# Reading an antibody interface on a DUF1971 protein

An arginine on one of the target's strands was the site's most distinctive residue, forming the starting antibody's only salt bridge. The target was a DUF1971 domain-containing protein from Nisaea, possibly one domain of it.

Target sequence: MSTGTGARPALPPGAQHYSSSPRFTEVTVPAKLTGLHRTKPGVWGRLVVEEGALTFIEPGPAEYTDRLAAGEVEVIAPERPHRVAVDGPVVFLVEFYRE

Starting antibody Fv: VH: QVQLQESGPGLVKPSETLSLTCTVSGGSDDDDAYYLGWIRQPPGKGLEWIGSILNPVEPNYNPSLKSRVTISVDTSKNQFSLKMNSMTAADTAVYYCARLPFFFPDISFENDDDDGSYWGQGTLVTVSS VL: QSALTQPPSVSGAPGQRVAISCTGSSANIGGGYGVHWYQQLPRTAPKLLIYGSNERASGVPDRFSGSQSGTSASLVITGLQPEDEADYFCQSLRPGTFLQVFGTGTKVTVL

Co-folded model of the target and the binder:
Amino acid sequence: MSTGTGARPALPPGAQHYSSSPRFTEVTVPAKLTGLHRTKPGVWGRLVVEEGALTFIEPGPAEYTDRLAAGEVEVIAPERPHRVAVDGPVVFLVEFYRE
Amino acid sequence: QVQLQESGPGLVKPSETLSLTCTVSGGSDDDDAYYLGWIRQPPGKGLEWIGSILNPVEPNYNPSLKSRVTISVDTSKNQFSLKMNSMTAADTAVYYCARLPFFFPDISFENDDDDGSYWGQGTLVTVSS
Amino acid sequence: QSALTQPPSVSGAPGQRVAISCTGSSANIGGGYGVHWYQQLPRTAPKLLIYGSNERASGVPDRFSGSQSGTSASLVITGLQPEDEADYFCQSLRPGTFLQVFGTGTKVTVL
């Protein structure tokens, strides 16, 4: 379940994958990912859920939340504050892109 | 506050299997990404990474040791273990267990977290006949 | 496999500056995961000093600093003190596999 799917960023056509995190689970997810963070200038992310589910959150006056299930992806634009909420079984990773 | 302690035999005969256990205590806030790993140091020499596991993900092993090493985790006892087969005199070393941080390149975090590394005191394992 | 290359030893008088190099390749240091530095005092376990090439670990004095350029990294100690006499190791990760590799180690002697 999400709010405002048509307004979400997409990877630029020239963005290239250069790095990925390890796979994390509900027991191994870093606390710093459940707190606010952002990618550095020019760095795009893809939050990839392989099993289970988690919630992606961009806080603010117009807070955006998106519940991601297995096979779903959230694109993360550079420098946008965000976090994840993990409240059940999940396997996920983050892919990093730059132009 | 996180403390690690190695336990196991200090003497192993050639060709036998080393079995070490690391007990982790004091860390109720272990939500950060980290590797649970084994590192060894032959007397007077440098550090050699044996392998690490991001629980419960598959372990990664030093390719030169991979064929004879197994790392496992027992979460019910807050322990993780090293088994190393076919020990020789060249395997004589101080063996450390450690909790090592994972560094996230290209991410900025609002608050600095406690990202220290935590090591046991080390245990000398001597391989001799 | 191949260890990261460090000088075997460096020395300096109290108050002086010493630098320790750590040389790798595009397969490790150049892979973008940064370089970590550890201090190992005699008969003790290593202690993290620097992570991500240039970030000081909690409680580490600001006379310790780190940097990276391409496939090489450097640890600098300014205002050298007798208690800094120790072995220093760099560490990096290999991209994709997350295999870890340590440097060969550098003994710092305070004259």

All structures and binding effects here came from computation, not measurement. Numbering runs sequentially along each chain. H: and L: mark heavy- and light-chain residues, and unprefixed residues are the target's. Each variant was compared with the parent sequence, the best design up to that point.

## H:Leu54 to Trp and L:Pro95 to Asn

H:Leu54 in CDR-H2 lay against Pro22 and Phe24, while L:Pro95 in CDR-L3 had no stable contact. The pair was predicted to be beneficial and became the parent sequence. The tryptophan covered Thr28 and Pro30 and hydrogen-bonded to the Thr28 backbone, and the asparagine bonded to Ser19 and the Ser20 backbone. Both added polar contacts, so either could have helped.

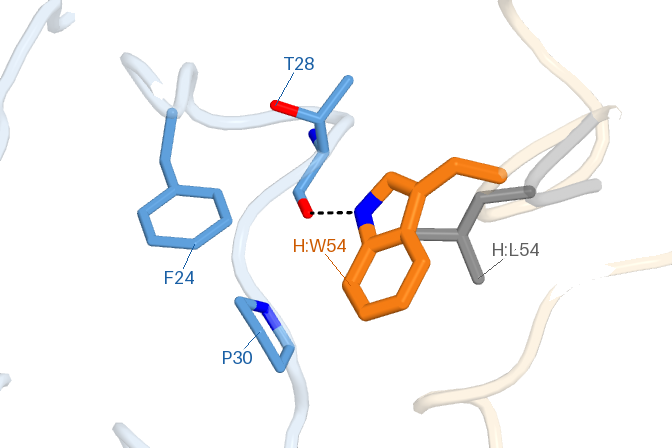
H:Leu54 to Trp near Phe24, Thr28 and Pro30, with the old binder overlaid on the new pose (old side chain gray, new orange, target blue). Dashes in these pictures mark polar contacts in a single prediction; the description keeps to bonds found in a majority of the models.

## H:Asp32 to Asn, H:Ile107 to Phe and L:Gly32 to Ala

H:Asp32 bonded to the Ala31 backbone, H:Ile107 in CDR-H3 touched His37 and Phe96, and the L:Gly32 backbone bonded to Ser19. The predicted effect was neutral, so the parent sequence stayed. The phenylalanine additionally reached Leu33, Thr39 and Val94, and the alanine kept its bond. Lost bonds to Ala31 and, from H:Glu110, to Leu36 may have offset the extra packing.

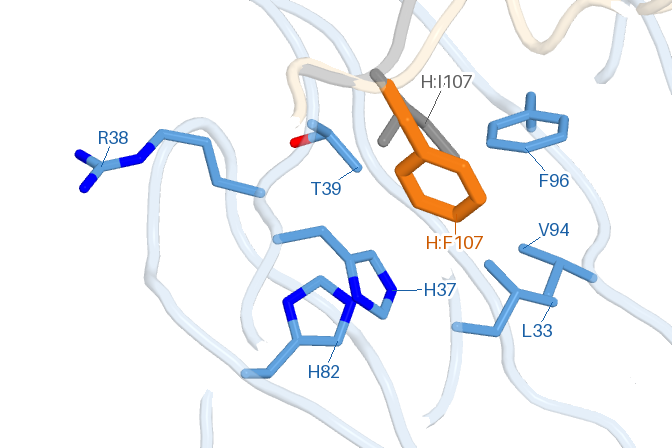
H:Ile107 to Phe among Leu33, His37, Thr39, Val94 and Phe96.

## H:Asn55 to Gly, L:Tyr33 to Gly and L:Gly96 to Arg

H:Asn55 bonded to the Thr28 backbone, L:Tyr33 lay along Ser20 to Pro22, and L:Gly96 paired its backbone with Ser20. This variant was predicted to be strongly deleterious. None of the replacements held a stable contact. Glycine removed side-chain surface, and arginine may have crowded the close approach to Ser20.

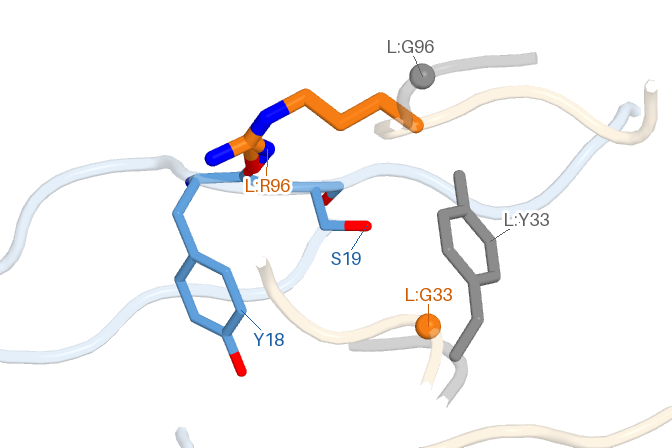
L:Gly96 to Arg and L:Tyr33 to Gly near Tyr18 and Ser19, with the old binder overlaid on the new pose.

## H:Ile107 to Pro, H:Ser108 to Gly and L:Tyr33 to Trp

H:Ile107 rested on His37 and Phe96, H:Ser108 paired its backbone with Arg38, and L:Tyr33 covered Ser20 to Pro22. The prediction was strongly deleterious, and the antibody could not be placed reliably. Rigid proline beside flexible glycine may have distorted CDR-H3, but no contacts were available to check this.

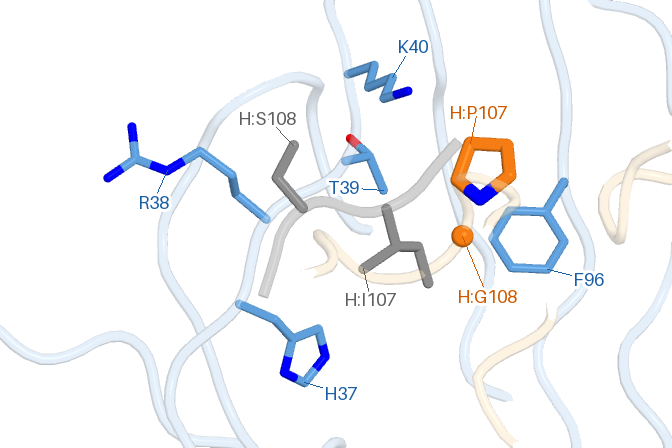
H:Ile107 to Pro and H:Ser108 to Gly near His37, Arg38 and Phe96, overlaid on the earlier design's pose.

## H:Asn55 to Thr, H:Phe109 to Thr and L:Gly31 to Ile

H:Asn55 bonded to Thr28, H:Phe109 spanned Lys32, Leu33 and His37, and L:Gly31 grazed Tyr18 and Ser19. Together the substitutions were predicted to be strongly deleterious. H:Thr55 lost the bond, L:Ile31 gained nothing, and H:Thr109 reached only Lys32. H:Glu110 also left Leu36, suggesting that the aromatic ring had steadied this stretch.

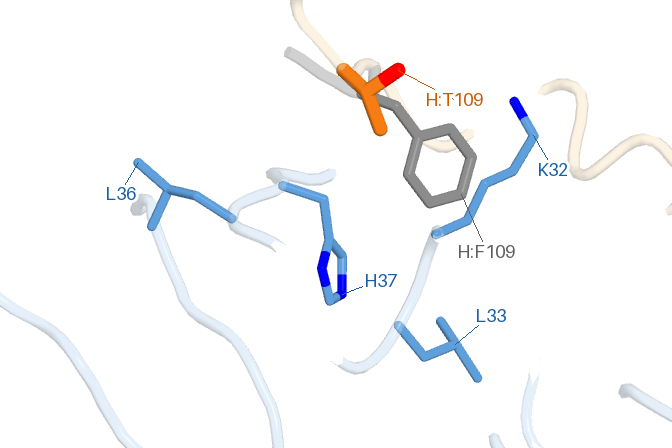
H:Phe109 to Thr beside Lys32, Leu33, Leu36 and His37.

## H:Asp32 to Asn, H:Pro56 to Val and H:Pro105 to Lys

H:Asp32 bonded to Ala31, H:Pro56 had no lasting contact, and the H:Pro105 backbone bonded to Lys40. A beneficial effect was predicted, making this the parent sequence. H:Ala33 gained packing on Pro30, but H:Asn32 only brushed Ala31 and H:Val56 stayed clear. H:Lys105 kept its bond while bringing positive charge near Arg98. These contacts did not readily explain the gain.

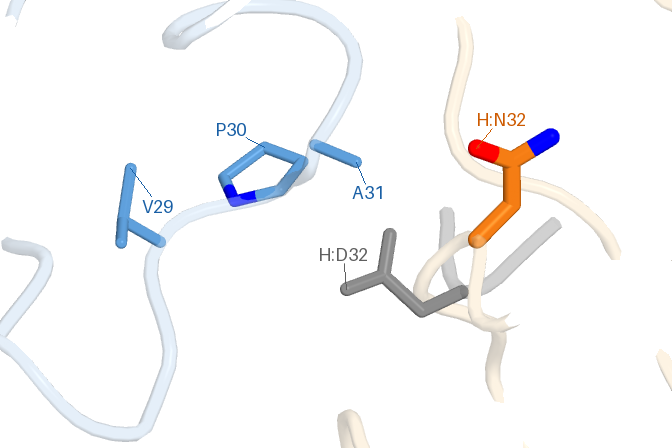
H:Asp32 to Asn beside Val29, Pro30 and Ala31.

## H:Glu58 to Asp and H:Asn111 to Asp

H:Glu58 skimmed Thr28, and H:Asn111 skimmed Lys32. The changes were predicted to be neutral and were not kept. H:Asp58 settled against Thr28, while H:Asp111 formed no stable contact despite the nearby lysine. Both positions seemed peripheral.

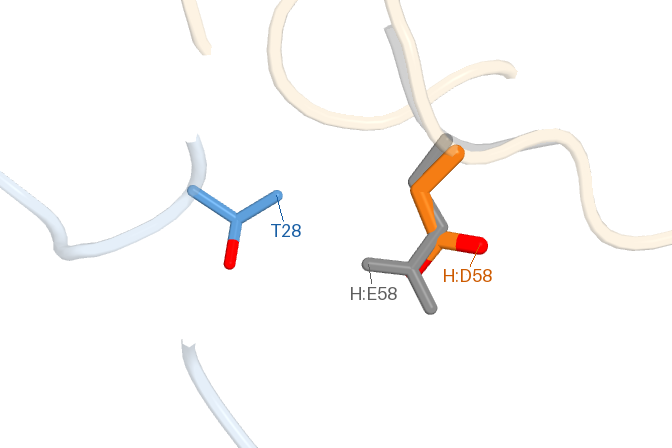
H:Glu58 to Asp beside Thr28.

## H:Phe102 to Tyr, H:Phe104 to Leu and H:Ser108 to Arg

In CDR-H3, H:Phe102 and H:Ser108 made backbone bonds to Lys32 and Arg38, and H:Phe104 touched Phe96. The computed effect was strongly deleterious. The tyrosine traded its bond for packing on Pro30, the leucine left Phe96, and the arginine kept its pairing. CDR-L3 lost its bonds to Ser19 and Ser20, suggesting a wider shift that a new L:Glu55 salt bridge to Lys40 could not offset.

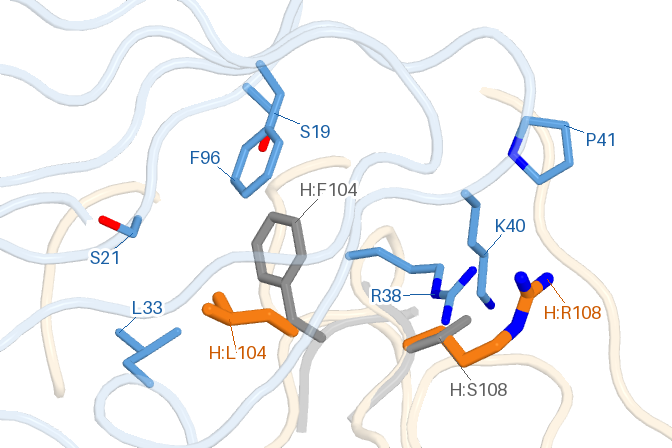
H:Ser108 to Arg and H:Phe104 to Leu near Leu33, Arg38, Lys40 and Phe96.

## H:Asp106 to Thr and L:Phe98 to Met

H:Asp106 formed the Arg98 salt bridge, bonded to Tyr18 and the Lys40 backbone, and touched Val43. L:Phe98 lay on Pro22 and Phe24. This variant was predicted to be deleterious. Methionine preserved both contacts, but uncharged threonine lost the salt bridge and the Tyr18 bond, the likelier cause.

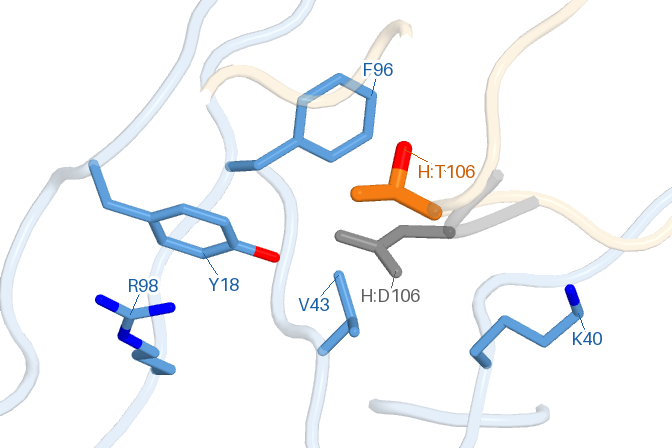
H:Asp106 to Thr among Tyr18, Lys40, Val43, Phe96 and Arg98.

## H:Asn55 to Glu and H:Asp112 to Gln

H:Asn55 now bonded to the Val27 backbone, and H:Asp112 grazed Lys32. With a neutral prediction, the parent sequence remained. Both replacements made only glancing contacts, so the asparagine's bond appeared dispensable.

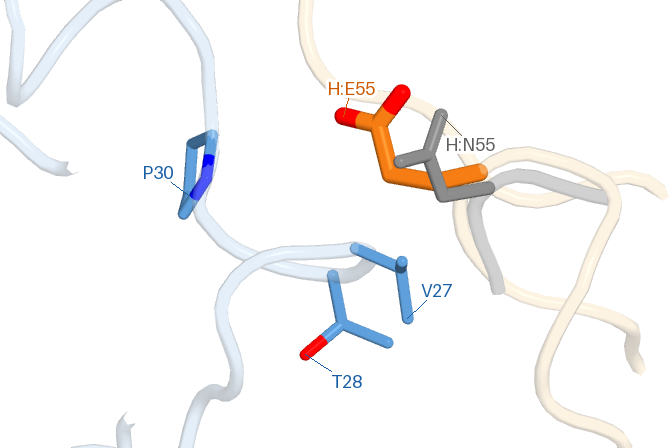
H:Asn55 to Glu near Val27, Thr28 and Pro30.

## H:Trp54 to Leu and H:Ser108 to Tyr

H:Trp54 covered Phe24, Thr28 and Pro30 and bonded to the Thr28 backbone, while H:Ser108 paired with Arg38. The combination was predicted to be deleterious. Tyrosine kept the pairing and added packing on Arg38 and Lys40. Leucine touched only Thr28, probably missing the indole's breadth and hydrogen-bond donor.

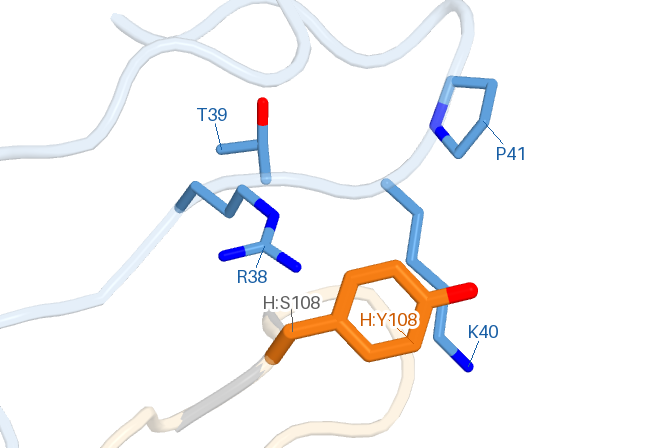
H:Ser108 to Tyr beside Arg38, Thr39, Lys40 and Pro41.

## H:Asp106 to Glu and H:Ser108 to Tyr

H:Asp106 engaged Tyr18, Lys40, Val43 and Arg98, and H:Ser108 paired with Arg38. A deleterious effect was predicted. Tyrosine again added packing. Glutamate kept the Tyr18 and Lys40 bonds but lost the salt bridge, so its extra methylene probably misplaced the charge.

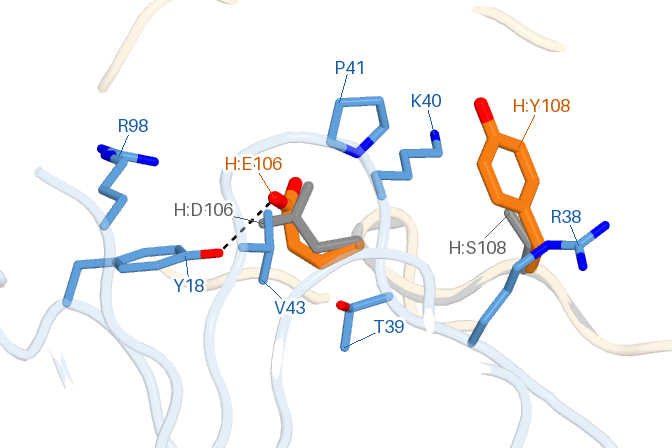
H:Asp106 to Glu and H:Ser108 to Tyr near Tyr18, Arg38, Lys40 and Arg98.

## H:Trp54 to Leu and H:Asp106 to Glu

H:Trp54 held the loop around Thr28, and H:Asp106 bridged to Arg98. Changing both was predicted to be strongly deleterious. Leucine scarcely reached Thr28, the salt bridge disappeared, and L:Asn95 lost its bonds to Ser19 and Ser20. Each substitution had fared less badly alongside H:Tyr108, consistent with their costs accumulating here.

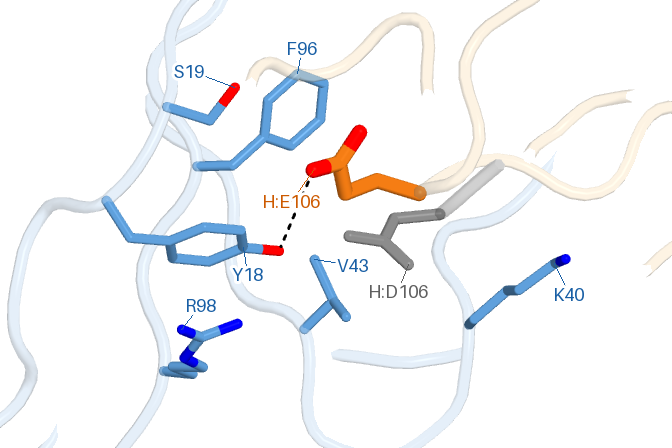
H:Asp106 to Glu among Tyr18, Lys40, Val43, Phe96 and Arg98.

## H:Phe102 to Ile, H:Asp112 to Tyr and L:Asn95 to His

H:Phe102 made a backbone bond to Lys32, which H:Asp112 brushed, and L:Asn95 bonded to Tyr18, Ser19 and Ser20. The prediction came out strongly deleterious. Tyrosine leaned on Lys32, but isoleucine lost contact and histidine kept only packing on Ser19. L:Gly96 also lost its pairing, suggesting that the compact amide had helped align CDR-L3 with this strand.

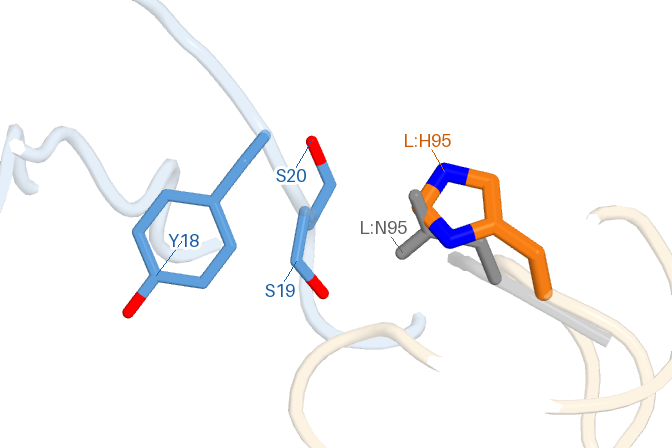
L:Asn95 to His beside Tyr18, Ser19 and Ser20.

## H:Glu58 to His and H:Ser108 to Val

H:Glu58 skimmed Thr28, and H:Ser108 paired with Arg38. These substitutions were predicted to be neutral and were set aside. Histidine rested on Thr28, and valine touched Lys40 while keeping the pairing. That bond used main-chain atoms, probably explaining why it survived.

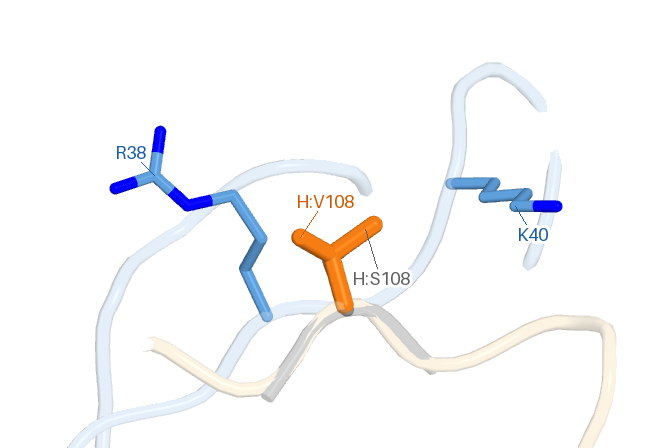
H:Ser108 to Val beside Arg38 and Lys40.

## H:Asp106 to Ser and L:Phe98 to Trp

H:Asp106 linked Tyr18, Lys40 and Arg98, while L:Phe98 covered Pro22 and Phe24. The predicted result was strongly deleterious. Serine kept the Tyr18 and Lys40 bonds but could not form a salt bridge. Tryptophan retained both contacts, though its bulk may have added to the cost.

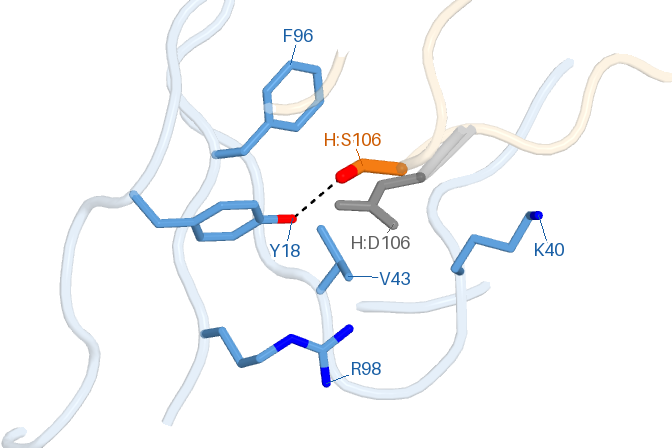
H:Asp106 to Ser among Tyr18, Lys40, Val43, Phe96 and Arg98.

## H:Asn55 to Ile, H:Glu110 to Asn and L:Phe98 to Trp

H:Asn55 bonded to Val27, H:Glu110 paired its backbone with Leu36, and L:Phe98 lay on Pro22 and Phe24. This set was predicted to be strongly deleterious. H:Asn110 kept the pairing and L:Trp98 added a bond to the Arg23 backbone, but H:Ile55 only grazed Val27. H:Trp54 lost its Thr28 bond and Pro30 packing, perhaps displaced by one of the new side chains.

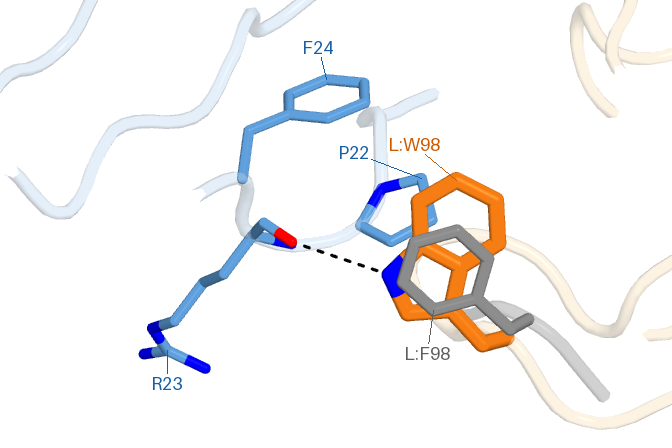
L:Phe98 to Trp beside Pro22, Arg23 and Phe24.

## What the target asked of a binder

The best design carried H:Asp32 to Asn, H:Leu54 to Trp, H:Pro56 to Val, H:Pro105 to Lys and L:Pro95 to Asn. Its interface was modelled with confidence, and it was predicted to be much better than the start.

Final sequence: VH: QVQLQESGPGLVKPSETLSLTCTVSGGSDDDNAYYLGWIRQPPGKGLEWIGSIWNVVEPNYNPSLKSRVTISVDTSKNQFSLKMNSMTAADTAVYYCARLPFFFKDISFENDDDDGSYWGQGTLVTVSS VL: QSALTQPPSVSGAPGQRVAISCTGSSANIGGGYGVHWYQQLPRTAPKLLIYGSNERASGVPDRFSGSQSGTSASLVITGLQPEDEADYFCQSLRNGTFLQVFGTGTKVTVL

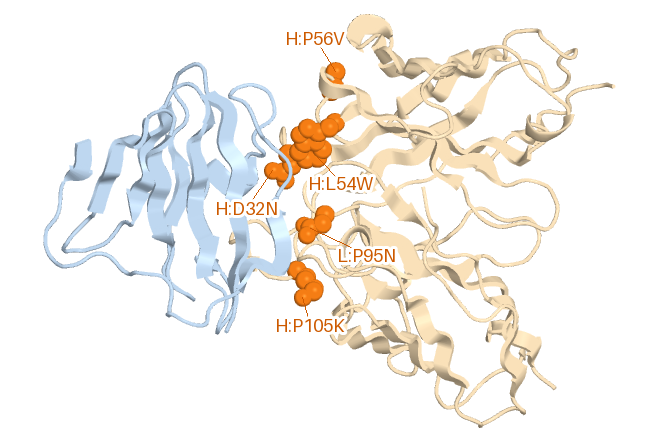
The final complex, with the target pale blue, the binder pale orange and side chains that differ from the start as orange spheres.

The predictions favored a CDR-H3 whose backbone paired with Leu36, Arg38 and Lys40. They favored aspartate at H:106, since only that residue among those tried bridged to Arg98, with large hydrophobic side chains at H:102, H:104, H:107 and H:109 (phenylalanine at all but H:107). On either side, they favored tryptophan at H:54 over Thr28 and Pro30, asparagine at L:95 and glycine at L:96 against Tyr18 to Ser20, and phenylalanine at L:98 on Pro22 and Phe24.

H:58, H:111 and H:112 appeared more tolerant, and H:108 accepted valine. The predictions argued against lengthening or neutralizing H:Asp106, shrinking the aromatic anchors, or placing proline and glycine at H:107 and H:108. Because substitutions always came in groups, these assignments remained inferences.